Mutating a minibinder against an archaeal HTH arsR-type domain-containing protein

The site on this archaeal HTH arsR-type domain-containing protein posed a problem of mixed chemistry. Hydrophobic side chains from its helices and strands lay beside both acidic and basic residues, so a binder had to cover nonpolar surface while accommodating charges of either sign.

Target sequence: MELTENGILEVNLLNGIESIKINSDEEIEQIVKALSSQTRRNILRQIQLETDGLDVSNIASKLEMTEANISAQIKKLEKAGLIKCDYSSGQHGIRKISTLKYQKLTIAFL

Starting minibinder, 63 residues: DVEDLLEDMDPDVRREARRIARRLERRYGVEEMKGRARRRMLRRIMVQAIAIALVALGKLVNQ

Predicted structure:
């Protein structure tokens, strides 16, 4: 493991066709903060496994956490630009369905 | 200031990020800086330290 002493953070987001380089300190900060929690990383993993996306209830069940907790974590992931949330009507009310906005994230220390 | 960056974070990531940040602060000579420039540099250092900690601890997974 090697620490890059003079590195500048570069964050690249890829969705198969498009590559976006994140240059804003504030955007990089939000992405890094979002990834610093095991709960949020677990949420991303679950969403990655389901191409049609997952609603809050499904994620909460899979991770054995409350819907209130998961909803709060989803807001943080959405604010960081890592997921896209769409709303759909379901049998039991409005469903917030989360999908990955990007398939790959790379971090480079320059 | 930088303490809000460490909220809602894995304890091992937080601990490692603080260790890395202290080394970077010495490297960049933050003790010689003052005011807004110092605060801005400290925040950038902490963000970098968290990213390094995530990689070093194996928390990031290619997607």
């Amino acid at each position: 493991m090697e620490l890059t002493e003079n590195g500048i953070l570069e964050v690249n987001l890829l969705n198969g066709i498009e590559s976006i380089k994140i240059n804003s300190d504030e955007e990089i900060e939000q992405i890094v903060k979002a990834l610093s929690s095991q709960t949020r990383r677990n949420i991303l993993r679950q969403i990655q496994l389901e191409t049609d996306g997952l609603d809050v209830s499904n994620i909460a069940s899979k991770l054995e956490m409350t819907e209130a907790n998961i909803s709060a974590q989803i807001k943080k992931l959405e604010k960081a630009g890592l997921i896209k949330c769409d709303y759909s009507s379901g049998q039991h009310g409005i469903r917030k369905i989360s999908t990955l906005k990007y398939q790959k994230l790379t971090i480079a220390f320059l | 200031d930088v303490e809000d960056l460490l909220e809602d974070m894995d304890p091992d990531v937080r601990r490692e990020a603080r260790r890395i940040a202290r080394r970077l602060e010495r490297r960049y000579g933050v003790e010689e800086m003052k005011g807004r420039a110092r605060r801005r540099m400290l925040r950038r250092i902490m963000v970098q330290a968290i990213a390094i900690a995530l990689v070093a601890l194996g928390k990031l997974v290619n997607q």

All structures and binding effects here were computed, and would need experiments to confirm them.

In the starting model, the binder's third helix lay against target V32, L35 and F109, and the loop after its first helix met target S36, R40 and R41. Below, residues belong to the binder unless marked as the target's.

1. Bearing Y28->Q and V47->K, the binder was predicted to bind far less strongly than the starting design. In helix 2, Y28 had hydrogen-bonded to the backbone of target E5, which Q28 only grazed. In helix 3, V47 had rested against target E29 and V32. K47 left target V32 and formed a salt bridge with target D25, while R44 lost its own bridge there and the binder moved. Trading nonpolar contact for a competing charge may have hurt, but neither mutation was tested alone.

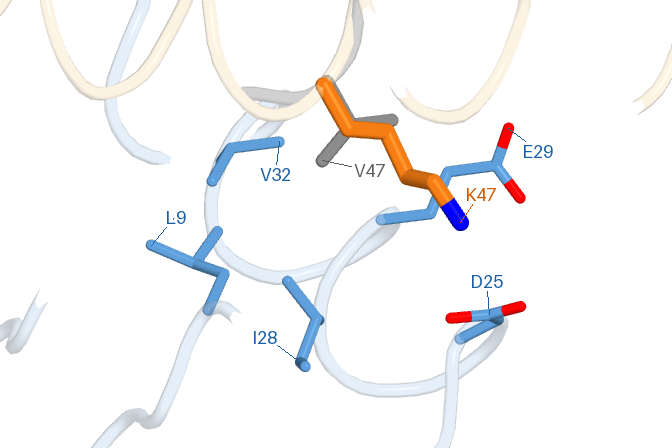
V47->K near target L9, D25, I28, E29 and V32, with the old side chain gray, the new one orange and target residues blue. In every panel, a dashed line is a polar contact in that particular model; only those that persist from model to model count as bonds in the text.

2. With A51->Q and K59->F applied, predicted binding was reduced. A51 in helix 3 had fitted against target L9 and F109. Q51 instead met target V32, I107 and F109 and hydrogen-bonded to the backbone of target G7. In the terminal loop, F59 stayed against target R41 without lysine's charge repulsion. The binder shifted, gaining a backbone hydrogen bond between V61 and target I107 but parting V47 from target V32. These mostly favorable-looking changes did not explain the decline.

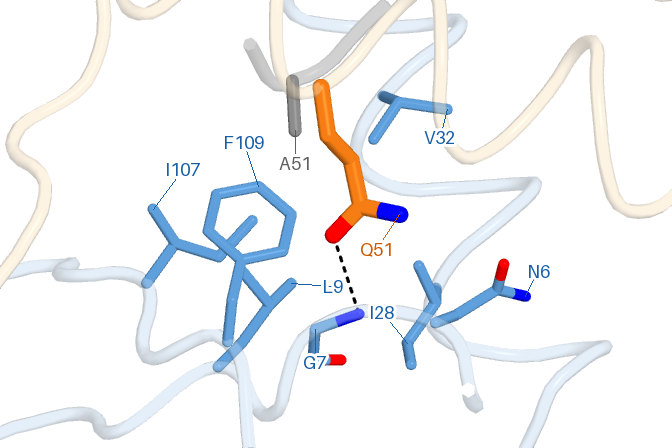
A51->Q among target G7, L9, V32, I107 and F109.

3. Carrying V13->F and L54->Y, the design was computed to be a far weaker binder than the running best. V13 in helix 2 had only brushed target S36, while L54 in helix 3 had nestled against target L35 and S36. The variant could not be placed reliably, so its contacts were unknown. The aromatic rings may have crowded this part of the target helix.

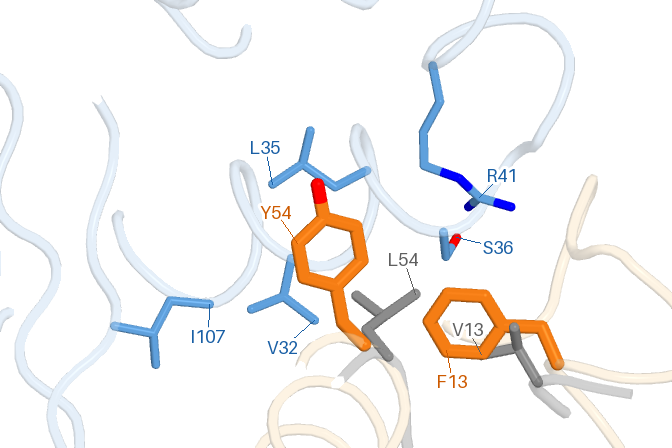
L54->Y and V13->F with target V32, L35, S36, R41 and I107.

4. When R27->S was made, predicted binding stayed about where it was. R27 in helix 2 had leaned on target E5, whereas the short serine found no lasting partner. That contact appeared dispensable, and the starting design remained the running best.

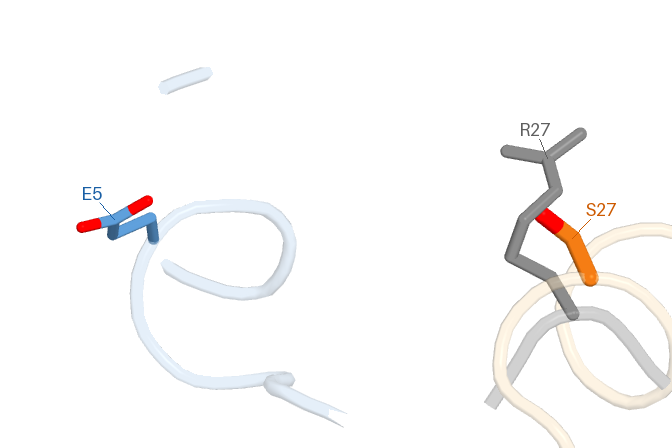
R27->S beside target E5.

5. In computed binding, the D10->S variant was essentially unchanged. The loop residue D10 had formed a salt bridge with target R41 and a hydrogen bond to the backbone of target Q38. S10 kept the backbone-to-backbone bond with target S36, and its hydroxyl bonded to that backbone and to target R41. Elsewhere, D4 replaced L5 as a partner of target K33, and the D8 backbone lost its bond to target R40. A small polar group seemed able to stand in for the charge, but the mutation was not kept.

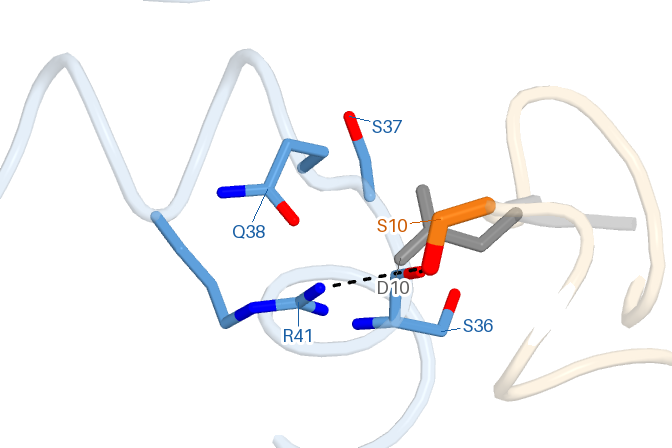
D10->S with target S36, S37, Q38 and R41.

6. The complex bearing R44->E was predicted to be about as tight as with the running best. In helix 3, a salt bridge with target D25 gave way to neighboring negative charges, while N62 gained contact with target F109. The tolerance of a charge reversal suggested that this bridge contributed little, or that the new contact offset its loss.

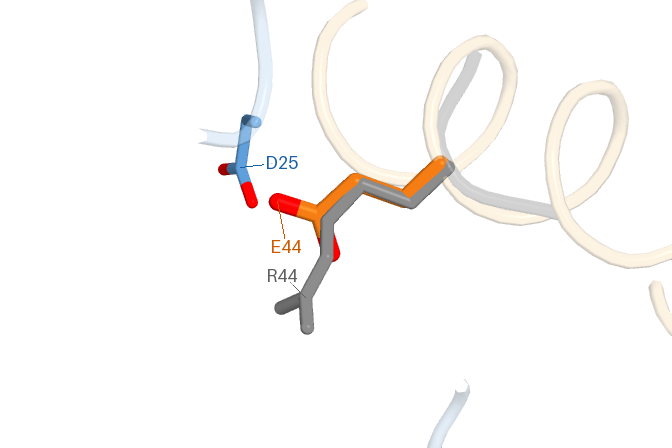
R44->E beside target D25.

7. Bearing L54->Y alone, the binder was predicted to bind far less strongly. Leucine had contacted target L35 and S36, but tyrosine retained only target L35. The binder moved, D8 lost its salt bridge and backbone hydrogen bond with target R40, and D10 no longer lay against target Q38. The larger, rigid ring probably fitted poorly and displaced the neighboring loop, which could also have accounted for trial 3.

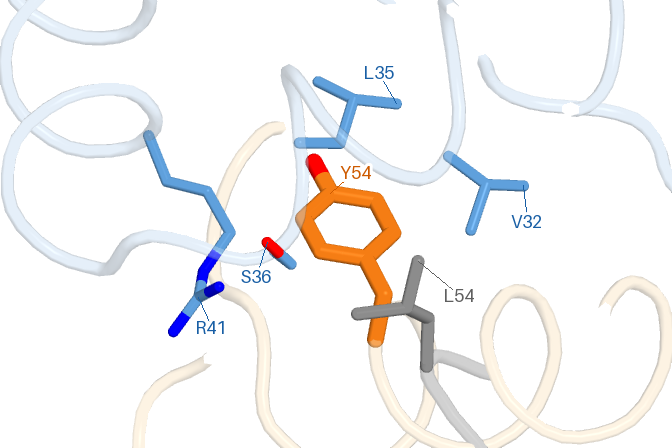
L54->Y with target V32, L35, S36 and R41.

8. With D10->N and Q48->H applied, modelled binding was greatly reduced. N10 exchanged the salt bridge with target R41 for a hydrogen bond and lost the backbone pairing with target S36. In helix 3, Q48 had touched target L9 and F109, whereas H48 touched target L3, I8 and L9. Since serine had been tolerated at position 10, lost charge alone was an unlikely cause. The missing backbone bond or the departure from target F109 may have mattered more.

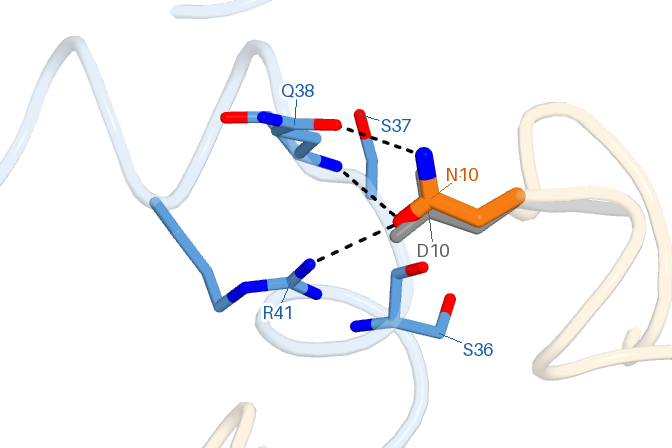
D10->N with target S36, S37, Q38 and R41.

9. Carrying M9->F and R44->Q, the design was expected to be a much weaker binder than the running best. M9 in the loop had rested on target S36, and R44 had paired with target D25. No dependable arrangement emerged for the variant. Because position 44 had accepted glutamate, the less flexible F9 was the likelier culprit, though it was never isolated.

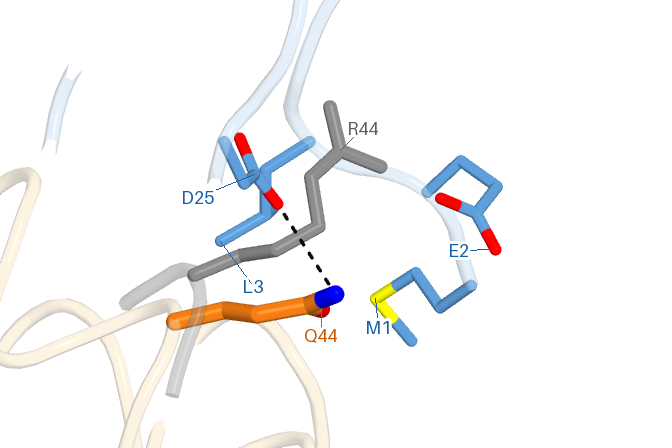
R44->Q with target M1, E2, L3 and D25.

10. When D8->E was made, predicted binding went down. Glutamate preserved this loop position's salt bridges with target R40 and K76, but its backbone no longer hydrogen-bonded to target R40, and the binder shifted. That bond had disappeared harmlessly in trial 5, so the cost more plausibly came from repositioning the binder around a longer side chain.

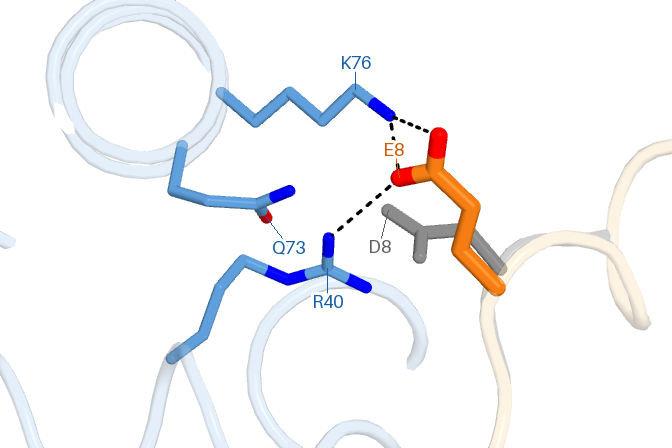
D8->E with target R40, Q73 and K76.

11. In computed binding, the variant with L5->R and L54->F was severely impaired. L5 in helix 1 had lain against target E29 and K33, and L54 against target L35 and S36. The new complex was too uncertain to assign contacts. The result agreed with a poor fit for rings at position 54, although arginine near target K33 could also have contributed.

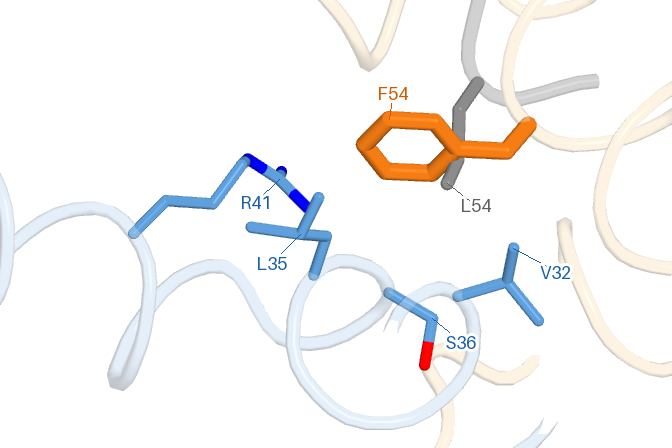
L54->F with target V32, L35, S36 and R41.

12. The complex bearing L5->N and Y28->W was predicted to be far looser than with the running best, still the starting design. Asparagine removed a hydrophobic group from beside target E29 and K33, and tryptophan replaced the tyrosine that had bonded to the backbone of target E5. Either could have hurt, and without a trustworthy placement the cause stayed unresolved.

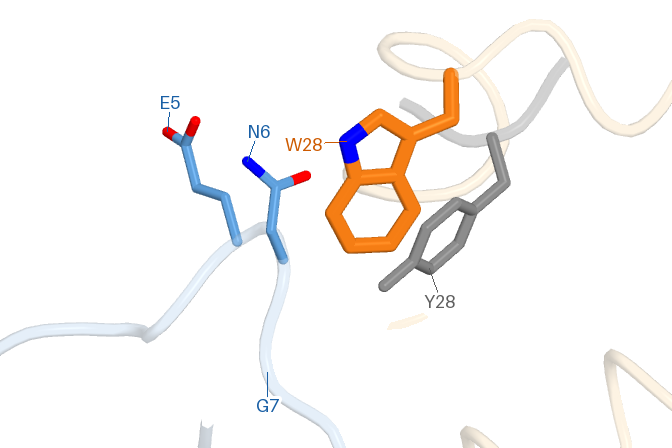
Y28->W near target E5, N6 and G7, with the variant laid onto the earlier design's pose.

13. Bearing V47->T, the binder was predicted to bind more strongly. Threonine kept valine's contacts with target E29 and V32 and added target I28. As the binder resettled, R44 lay against target D25, N62 reached target L9, and D4 escaped the like charge of target E29, although I52 left target F109. A valine-like shape with a hydroxyl plausibly suited this border between nonpolar and acidic surface. The mutation was carried forward in the new running best.

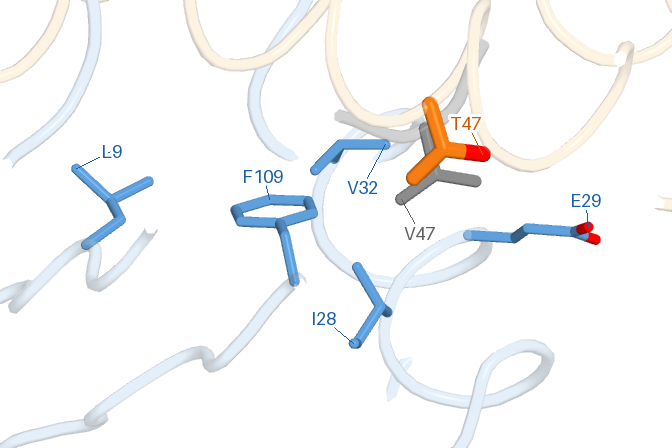
V47->T among target L9, I28, E29, V32 and F109.

14. With Q48->S and N62->D applied, predicted binding was roughly maintained. Position 48 switched from target F109 to target I8, and position 62 in the terminal loop left target L9 and only skimmed the target's own Q48. In the shifted complex, A51 regained target L9 and I52 moved from target L3 to target F109. These exchanges may have balanced out, and neither mutation was kept.

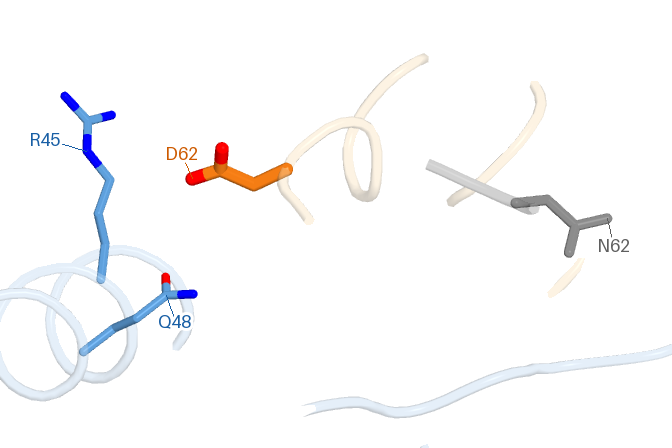
N62->D near target R45 and Q48, with the old binder laid onto the new pose.

15. Carrying D4->P and D8->E, the design was computed to be a far weaker binder than the running best. D4 had made marginal contact with target K33, and P4 had no stable partner. E8 again kept the salt bridges but lost the backbone bond to target R40. The binder moved, and L5 separated from target K33. Proline may have disturbed helix 1, adding to the penalty seen for glutamate alone.

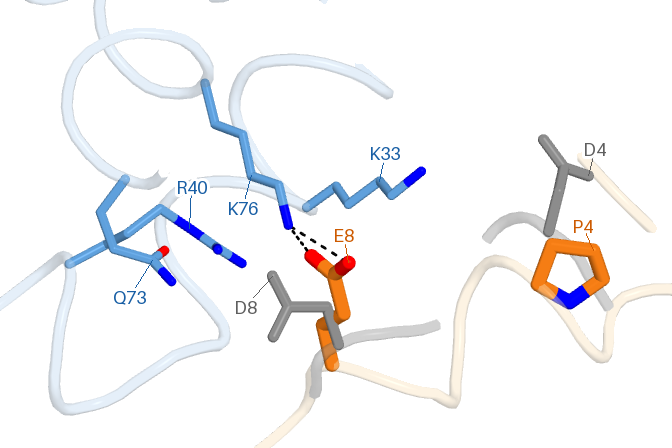
D8->E and D4->P with target K33, R40, Q73 and K76.

16. When D8->G was made, predicted binding fell steeply. Glycine gave up the salt bridges with target R40 and K76 and the backbone hydrogen bond, leaving only faint contact with target S37 and R40. New contacts in the shifted complex, including R44 with the backbone of target E5, did not compensate. The carboxylate apparently anchored the loop to this basic patch, and glycine may also have loosened the loop.

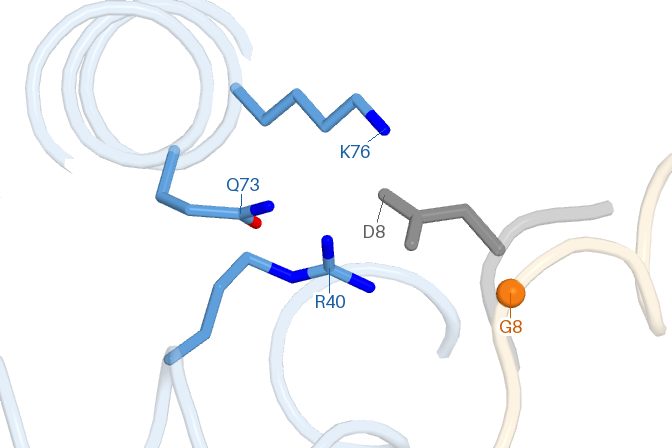
D8->G with target R40, Q73 and K76.

17. In modelled binding, the I52->V variant was about the same as the running best. I52 in helix 3 had touched target M1 and L3. The shorter valine kept target L3, while V55 picked up target M1. Neighbors seemed to cover for the missing methyl group, and the mutation was not retained.

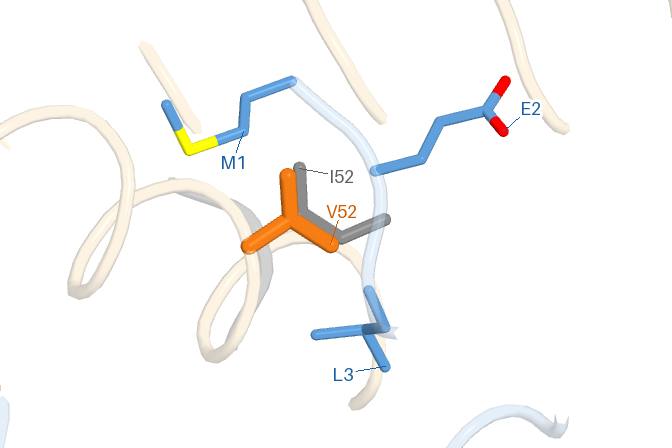
I52->V with target M1, E2 and L3.

18. The complex bearing I52->R and V61->S was predicted to be tighter than with the running best. R52 left target M1 and L3 to lie against target F109. V61 in the terminal loop had scarcely reached target E10, and S61 held no persistent contact. The binder shifted, bringing R44 and Q48 against target I8 and taking N62 off target L9. Arginine's long chain and flat cationic end can suit an aromatic ring, but the gain could not be assigned to either mutation. Both were kept.

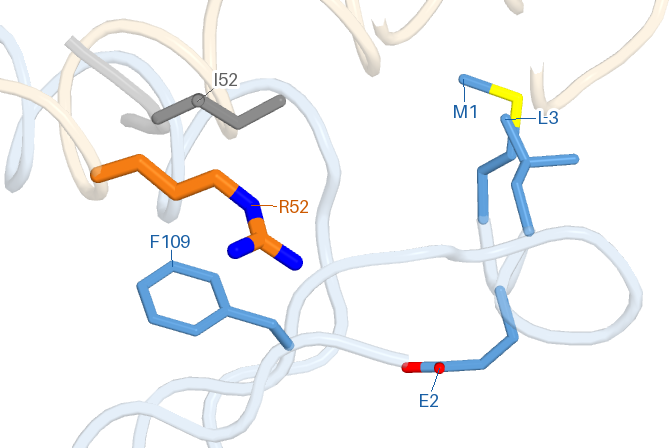
I52->R with target M1, E2, L3 and F109.

The best design overall combined V47->T, I52->R and V61->S. It was predicted to bind more strongly than the start, with a confidently modelled interface.

Final sequence: DVEDLLEDMDPDVRREARRIARRLERRYGVEEMKGRARRRMLRRIMTQAIARALVALGKLSNQ

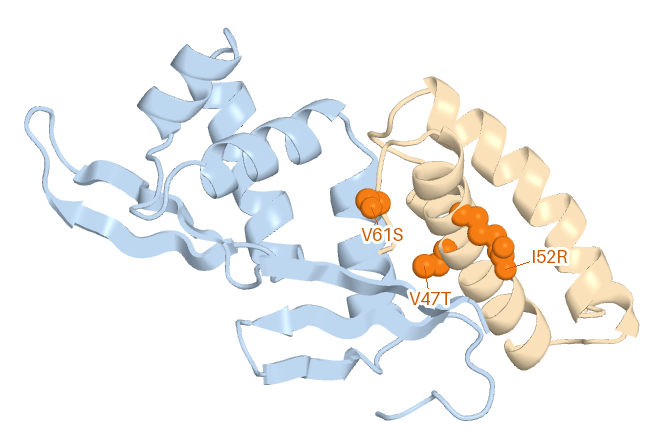
The whole final complex, with the target pale blue, the binder pale orange and side chains that differ from the start as orange spheres.

For this target, the predictions favored a short acidic side chain at binder position 8, facing target R40 and K76, and leucine at position 54, against target L35 and S36. Position 10 accepted aspartate or serine, each preserving the backbone pairing with target S36. Along helix 3, they favored threonine at position 47, beside target I28, E29 and V32, and arginine at 52, against target F109, when accompanied by serine at 61. The arginines at 27 and 44 appeared replaceable.

The predictions argued against lengthening or removing the side chain at position 8, and against an aromatic ring at 54. Aromatic replacements at 9 and 13, polar ones at 5, loss of Y28, and the mutations V47->K, D10->N, Q48->H, A51->Q, K59->F and D4->P also warranted caution, though each was tested only alongside another mutation.